# Side-chain substitutions in a minibinder against a Nocardiopsis Ig-like protein

A methionine, the first of an adjacent pair in a surface loop, marks this site on an Ig-like domain-containing protein from Nocardiopsis. Beside it lies a strand surface bearing two tryptophans. The binder is an 86-residue minibinder. All structures and binding outcomes here are computed, and none is measured.

Target sequence: MKHKRSTFLTTALAAAATAALLHAQPAWADTSCLSVPTDPALSASGTHVSAGARNGCGALTVLWLVRLATPTQPRTIQERALPAGTEGTVHVDCRRTGTHSYQAVVWDPNMMFNRTSSTVTLTC

Starting binder: MKFTIYINMVLIHKSVDLSNLPQKKVKRTITAPVSELKSEVKKIMEDVKKTYPDVEGAGAFAFDEKGNKYGFLVLVNDEGVRVFDL

Here is the predicted structure of the unmutated complex.
């Protein structure tokens, strides 16, 4: 009843092949150069929500600040292209919006992979 | 010059999981001078938006017949399509 062990070896080989396919991706699909964006936070004045990221990639990246939808308000996205080797922030006016959940996302140059902040709930 | 253009687009419709948004890959072939490649990418993305109205961004890279590679970042919002050289 021990001849089933070859099934595990086959599974390990498939996992190794999957890793090799990931290494064969185009140079623009590398997430190691992306920072994790900061968790969205209220500005000092309490009028905006802000998030930031650093672009360690050799090409443009995109930073999103997303205010998630509620039953009464649609999702919004504020976006900023970040030049290679720079950092930056993105802001959204939150006055009169009340309580929403926010999340920041930074995308690689090919818009294929991302890094995300935590989702935070903020009252503006 | 003939270009083969590979486009990876990110779609945001009803999904709430921003780390795992739907993606769609398309491939186009065009003939144009290299000086018009950026504007041709914009036209392609304007046409693609008719099929995929939920597109929010894309990465595109074009290859000419000599193997030269040209990269573009595409942002899509309610004001239109914007294309940046990578």
């Amino acid at each position: 009843m021990k001849h089933k062990r070859s099934t595990f070896l086959t599974t390990a080989l498939a996992a190794a092949a999957t890793a090799a396919l990931l290494h064969a991706q185009p140079a623009w699909a590398d997430t190691s150069c992306l920072s994790v964006p900061t968790d969205p936070a209220l500005s000092a004045s309490g009028t905006h929500v802000s998030a930031g990221a650093r672009n360690g990639c050799g090409a443009l990246t995109v930073l999103w600040l997303v205010r998630l939808a509620t039953p009464t308000q649609p999702r919004t996205i504020q976006e900023r292209a970040l030049p290679a080797g720079t950092e930056g922030t993105v802001h959204v006016d939150c006055r009169r919006t009340g309580t929403h959940s926010y999340q920041a996302v930074v995308w690689d140059p090919n818009m294929m992979f991302n890094r995300t902040s935590s989702t935070v709930t903020l009252t503006c | 010059m003939k270009f083969t253009i590979y486009i990876n687009m990110v779609l945001i419709h009803k999904s709430v999981d921003l780390s795992n948004l739907p993606q769609k890959k398309v491939k186009r072939t065009i003939t144009a001078p290299v000086s018009e490649l950026k504007s041709e990418v914009k036209k392609i993305m304007e046409d693609v938006k008719k099929t995929y109205p939920d597109v929010e961004g894309a990465g595109a890279f074009a290859f000419d017949e000599k193997g030269n590679k040209y990269g573009f970042l595409v942002l899509v919002n309610d004001e239109g399509v914007r294309v940046f050289d990578l």

In the starting model, binder Val10 meets target Trp107 and Met111, while binder Leu18 and Leu21 cover the strand surface around target Val66, Val105 and Trp64. Binder Leu73, Phe84 and Leu86 gather around target Leu60. Every substitution is in the binder, and each mutant is built from and compared with the best design so far.

## Leu18Gln and Leu21Glu

The Leu18Gln/Leu21Glu mutant's predicted affinity falls sharply, and no reliable complex emerges. Both leucines lie in a binder loop: Leu18 rests against target Val66, Leu68, Gln103 and Val105, and Leu21 against target Trp64 and Trp107. Polar replacements probably suit this largely hydrophobic surface poorly, though their effects cannot be separated.

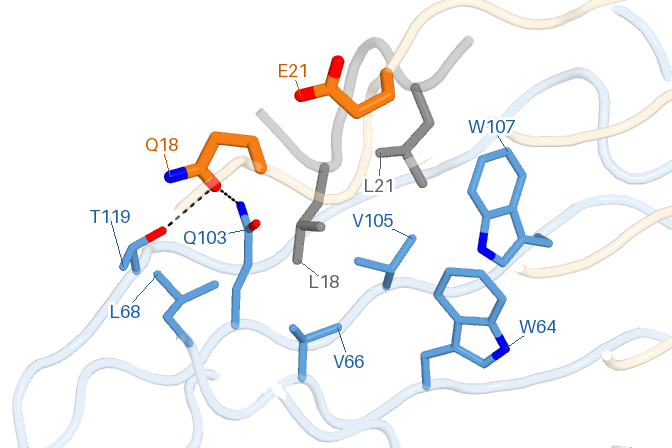
Leu18Gln and Leu21Glu near target Trp64, Val66, Val105 and Trp107, with old side chains gray, new ones orange and target residues blue. Throughout, dashed lines are the polar contacts of just the one model drawn; the discussion ignores those that don't recur across predictions.

## Gly59Ala and Gly71Gln

Modelled binding of the Gly59Ala/Gly71Gln mutant is severely impaired, with no dependable placement on the target. Binder Gly59, in strand 3, grazes target Pro109, Asn110 and Met111, whereas Gly71 in strand 4 has no consistent contact. Added side chains may crowd the target loop or disturb the binder's fold.

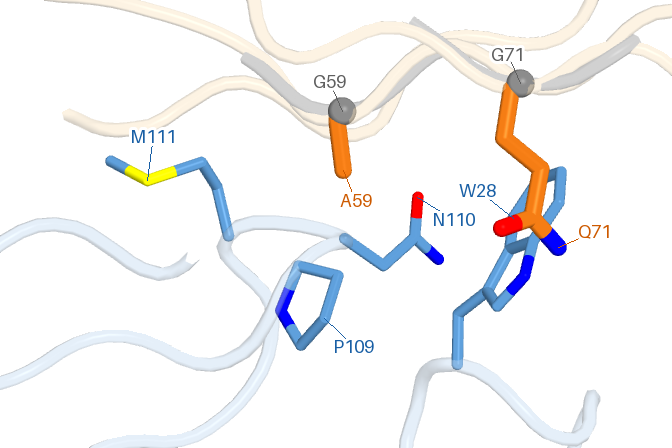
Gly59Ala and Gly71Gln, laid onto the earlier design's pose, with target Pro109, Asn110 and Met111.

## Glu56Phe

With Glu56Phe, the binder is predicted to hold the target about as tightly as before. The loop glutamate lies against target Trp64, and phenylalanine additionally reaches target Ile77. This extra nonpolar contact brings no evident benefit, and the substitution is not kept.

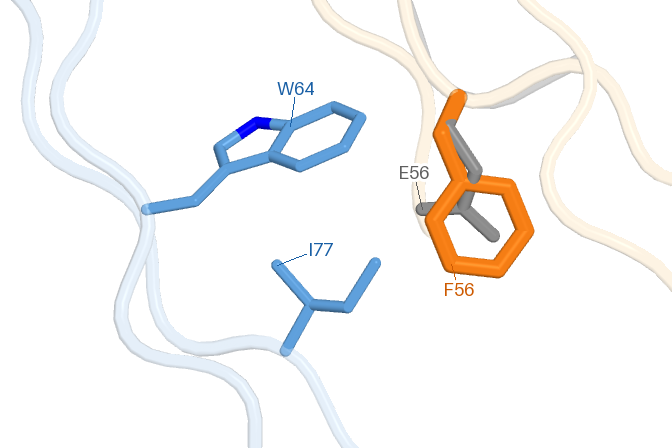
Glu56Phe with target Trp64 and Ile77.

## Ser19Ala

Should Ser19Ala be made, recognition of the target is expected to improve. The loop serine only skims target Asn114 and Thr116, while alanine forms a backbone hydrogen bond to Asn114. The binder also repositions, and its Asn77 gains a hydrogen bond to target Glu79. Alanine's side chain makes neither bond, so the benefit is probably indirect. This mutant becomes the best design so far.

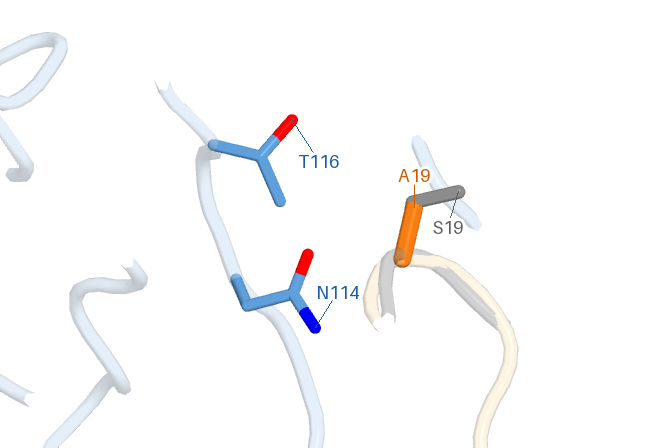
Ser19Ala with target Asn114 and Thr116.

## Gly59Glu and Leu75Gln

Computed affinity drops steeply for the Gly59Glu/Leu75Gln mutant, which cannot be placed with confidence. A charged side chain replaces the glycine beside the target's Pro109–Met111 loop, and an amide replaces the strand 4 leucine that meets target Val62 and Glu79. Crowding or lost hydrophobic contact could each be responsible.

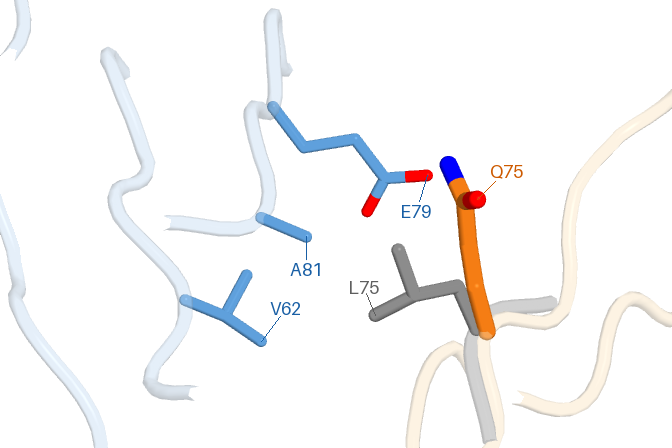
Leu75Gln, laid onto the earlier design's pose, with target Val62, Glu79 and Ala81.

## Val10Pro

In predicted binding, the Val10Pro mutant is essentially unchanged. Proline in strand 1 preserves valine's contacts with target Trp107 and Met111. As the binder shifts, its Ile12 takes over from Leu21 at target Trp64, while its His13 loses a backbone hydrogen bond to target Arg75 and its Arg82 a salt bridge to target Glu79. The substitution is not adopted here.

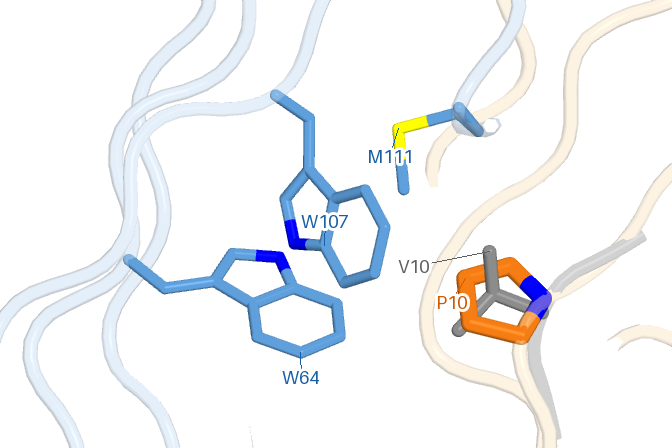
Val10Pro with target Trp64, Trp107 and Met111.

## Val10Pro and Leu75Val

The Val10Pro/Leu75Val mutant is predicted to bind more tightly. Proline again meets target Trp107 and Met111, and the shorter Val75 leaves target Val62 but stays against Glu79. The binder resettles, bringing its Leu73 onto target Thr61, although its His13 and Gln23 lose hydrogen bonds and its Leu21 leaves target Trp64. Since Val10Pro alone is neutral, the gain appears to need Leu75Val, possibly in cooperation with the proline. Both are carried forward.

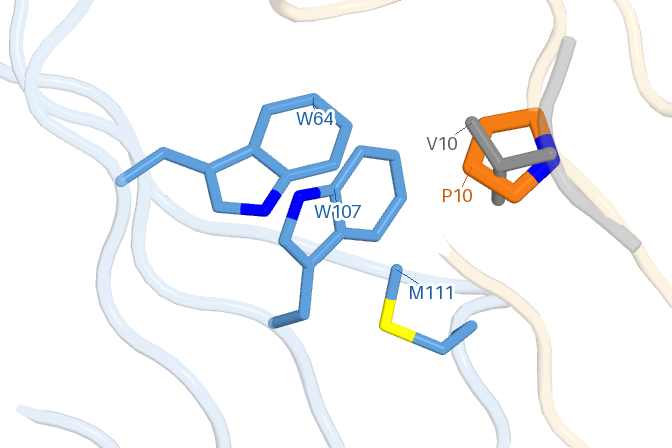
Val10Pro with target Trp64, Trp107 and Met111.

## Asp54Tyr and Glu56Phe

When Asp54Tyr and Glu56Phe are combined, modelled recognition improves. Binder loop position 54 only brushes target Arg75 with either residue. Phe56 retains the contacts that Glu56 now makes with target Trp64 and Ile77, but forfeits its salt bridge to Arg75. An aromatic ring plausibly suits that nonpolar pair, yet Glu56Phe alone is neutral in the starting design, so neither substitution can be credited individually. Both are kept.

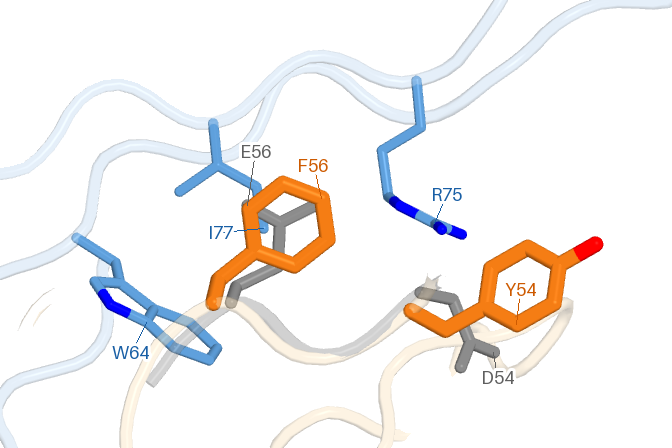
Glu56Phe and Asp54Tyr with target Trp64, Arg75 and Ile77.

## Gln23Lys

The Gln23Lys mutant's predicted affinity is roughly maintained. Glutamine in strand 2 now makes only glancing contact with target Trp107, Met111 and Met112. Lysine lies along Met112 and hydrogen-bonds to its backbone, without apparent advantage, so Gln23 stays.

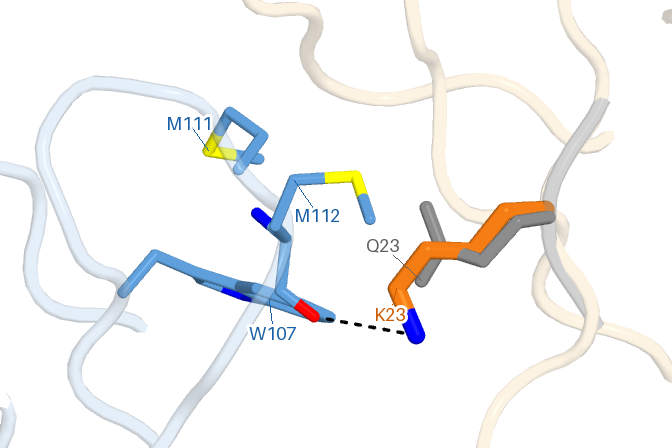
Gln23Lys with target Trp107, Met111 and Met112.

## Pro10Ser and Gly59Tyr

Computed binding is greatly impaired in the Pro10Ser/Gly59Tyr mutant, and no credible complex is obtained. Serine removes the nonpolar ring facing target Trp107 and Met111, while tyrosine adds bulk beside the target's Pro109–Met111 loop. Either could upset the fit in this region.

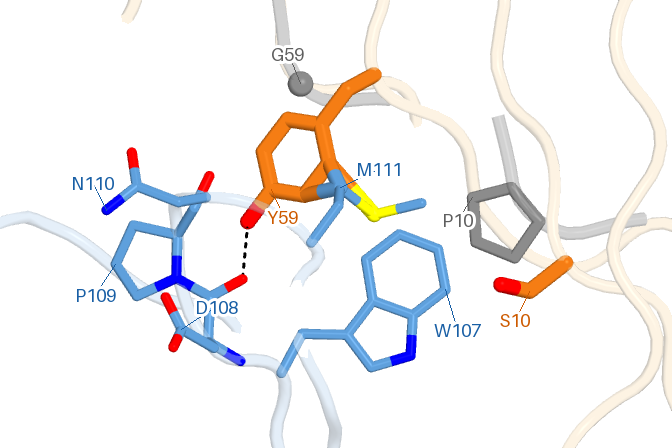
Gly59Tyr and Pro10Ser with target residues Trp107 through Met111.

## Leu21Ser and Asn77Asp

With Leu21Ser and Asn77Asp, the binder is expected to bind far more loosely, and its position becomes uncertain. Serine offers little to replace leucine's contact with target Trp107. Binder loop residue Asn77 hydrogen-bonds to target Glu79, so aspartate may exchange a donor for charge repulsion.

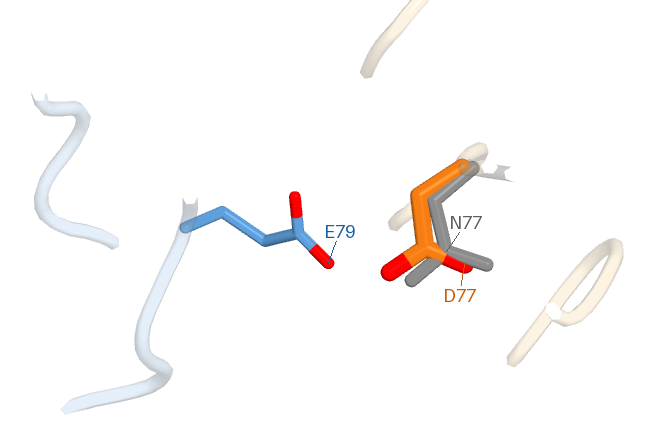
Asn77Asp, laid onto the earlier design's pose, with target Glu79.

## Phe61Thr and Val74Ile

Should Phe61Thr and Val74Ile be made together, predicted recognition improves. Phenylalanine in strand 3 leans against target Asn110, which threonine scarcely reaches. Position 74 in strand 4 has no persistent target contact with either residue. The contacts do not explain the gain, although both new residues generally favor strands. This mutant becomes the best design so far.

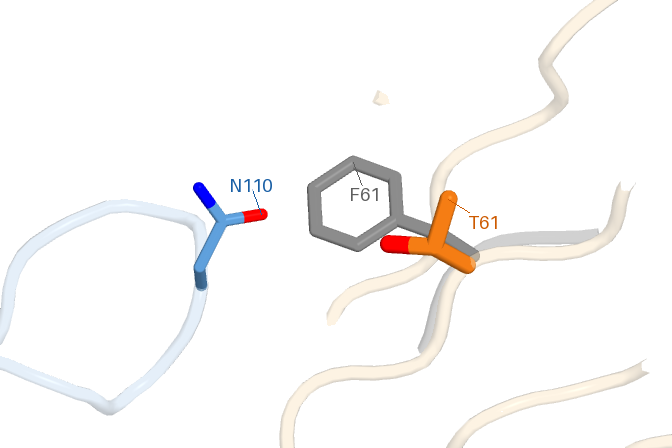
Phe61Thr with target Asn110.

## Leu18Gln and Leu73Gln

The Leu18Gln/Leu73Gln mutant shows a large decrease in modelled affinity. Gln18 abandons target Val66, Gln103 and Val105 and loses the backbone hydrogen bond to Asn114. Gln73, in strand 4, keeps target Val62, meets Met111 and hydrogen-bonds to Trp64, but leaves Leu60, Thr61 and Pro109. The binder shifts, also pulling its Phe84 off target Leu60. The new hydrogen bond apparently cannot offset so much lost hydrophobic contact.

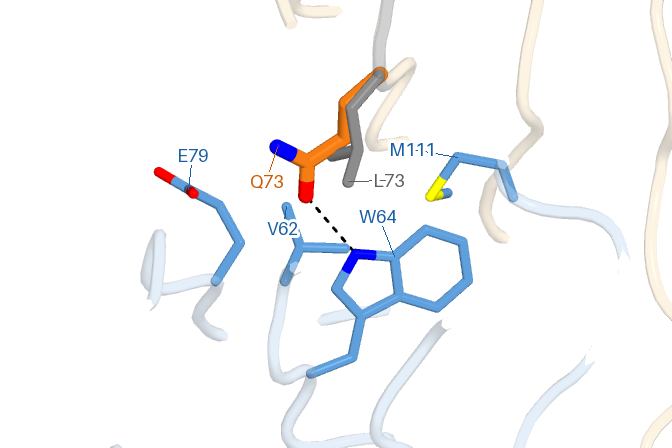
Leu73Gln, with the old binder laid onto the new pose, near target Val62, Trp64, Glu79 and Met111.

## His13Lys and Asn77His

Predicted binding of the His13Lys/Asn77His mutant is impaired. Binder loop position 13 keeps its backbone hydrogen bond to target Arg75, but His77 loses the hydrogen bond to target Glu79 and makes only marginal contact. That loss is a plausible cause, although a lysine near Arg75 could also be unfavorable.

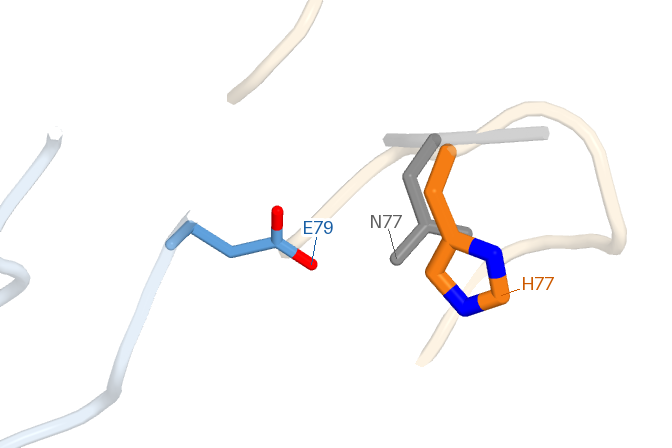
Asn77His with target Glu79.

## Phe56Val

With Phe56Val, the binder is predicted to hold the target more loosely. Valine still touches target Trp64 and Ile77, but presumably covers them less fully. Because glutamate matches phenylalanine in the starting design, reach may matter here more than hydrophobicity alone.

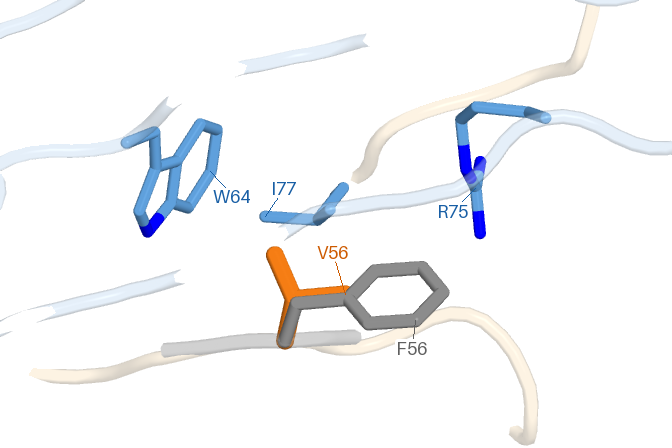
Phe56Val with target Trp64, Arg75 and Ile77.

## Ala19Ser

If Ala19Ser is made, recognition is expected to continue largely unaltered. Both residues now merely skim target Asn114 and Thr116. Alanine's earlier advantage therefore seems to depend on the surrounding design. Ala19 is retained.

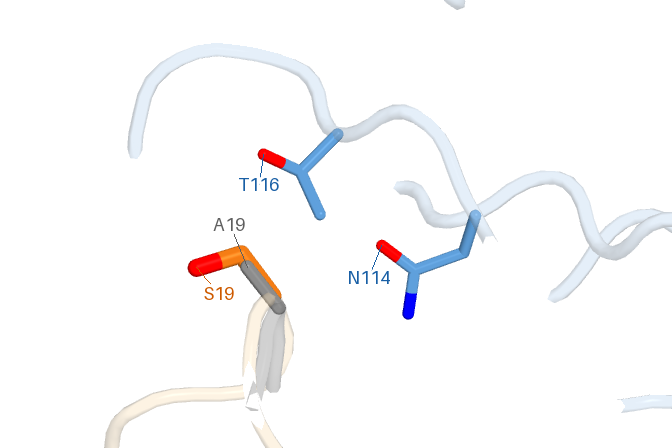
Ala19Ser with target Asn114 and Thr116.

## Pro10Val and Gln23Lys

Computed affinity decreases greatly for the Pro10Val/Gln23Lys mutant. Valine still meets target Trp107 and Met111, and lysine again engages target Met112. Binder Arg82 gains a salt bridge to target Glu79, but binder Asn8 loses its hydrogen bond to the backbone of target Met111. Gln23Lys alone is neutral in an earlier design, which suggests that proline has become important in this background, or that the two substitutions conflict.

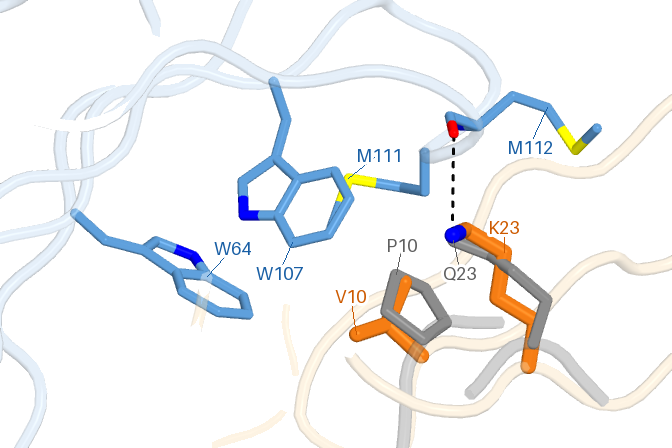
Pro10Val and Gln23Lys with target Trp64, Trp107, Met111 and Met112.

## Ala58Val and Gly59Thr

Modelled binding of the Ala58Val/Gly59Thr mutant is heavily impaired. In strand 3, Val58 loses alanine's faint contact with target Met111, and Thr59 only grazes the target loop. Binder Ser15 gains a backbone hydrogen bond to target Arg75 as binder His13 loses one. Binder Asn8 also loses its bond to target Met111, and binder Leu73 leaves target Pro109. The branched side chains may prevent a close approach to the loop.

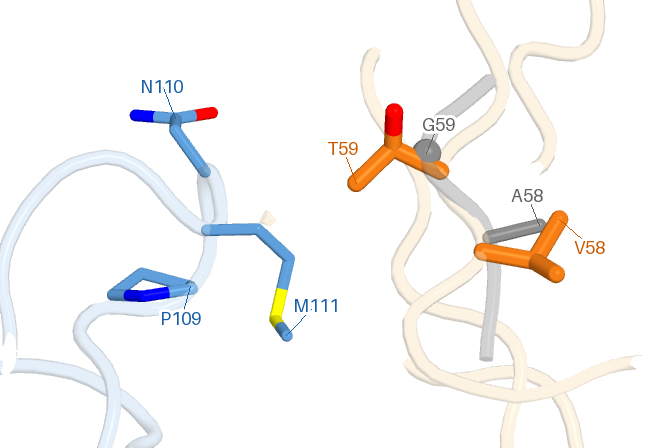
Gly59Thr and Ala58Val, with the old binder laid onto the new pose, near target Pro109, Asn110 and Met111.

## Ile12Phe and Asn77Gln

The Ile12Phe/Asn77Gln mutant is predicted to bind more loosely. Phe12, in a binder loop, keeps isoleucine's contacts with target Arg75 and Ile77 and adds Val66. Gln77 remains against target Glu79 but no longer hydrogen-bonds to it, and binder Leu73 loses target Pro109. These losses may outweigh the added aromatic contact.

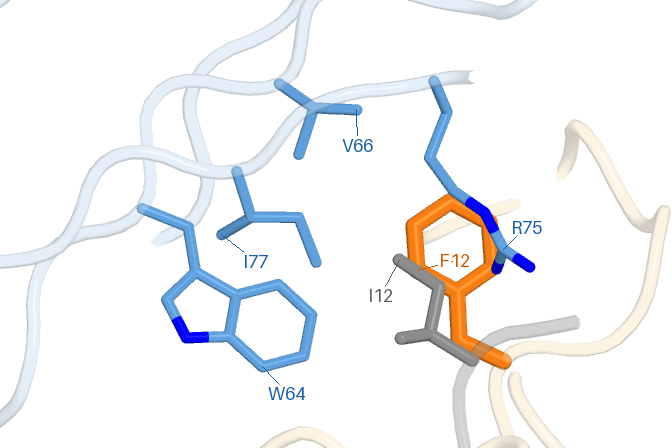
Ile12Phe with target Trp64, Val66, Arg75 and Ile77.

## The final design and the site's preferences

The best design overall carries Val10Pro, Ser19Ala, Asp54Tyr, Glu56Phe, Phe61Thr, Val74Ile and Leu75Val. It is predicted to bind far better than the starting design, with a confidently modelled interface.

Final binder: MKFTIYINMPLIHKSVDLANLPQKKVKRTITAPVSELKSEVKKIMEDVKKTYPYVFGAGATAFDEKGNKYGFLIVVNDEGVRVFDL

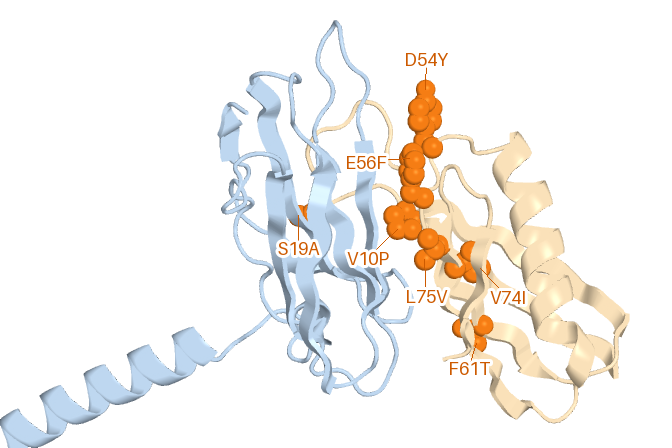
The final complex, with the target pale blue, the binder pale orange and side chains that differ from the start as orange spheres.

The predictions favor nonpolar cover across the site. Binder Pro10 meets target Trp107 and Met111, Leu21 also meets Trp107, and Leu18 covers target Val66, Gln103 and Val105. Binder Leu73, Phe84 and Leu86 together cover target Leu60, Thr61, Val62 and Pro109. At binder position 56, phenylalanine is preferred to valine against target Trp64 and Ile77, whereas at position 75 the smaller valine is preferred to leucine when Pro10 is present.

Hydrogen bonds complete the modelled interface. Binder Asn8 bonds to the backbone of target Asn110 and Met111, and binder Asn77 to target Glu79. The backbones of binder Ile12 and His13 engage target Arg75, and that of Leu18 engages target Asn114.

The predictions disfavor polar replacements for the binder's interface leucines, any tested side chain in place of Gly59, and aspartate, histidine or glutamine in place of Asn77. Each of these appears only in double mutants, so the individual attributions remain inferences.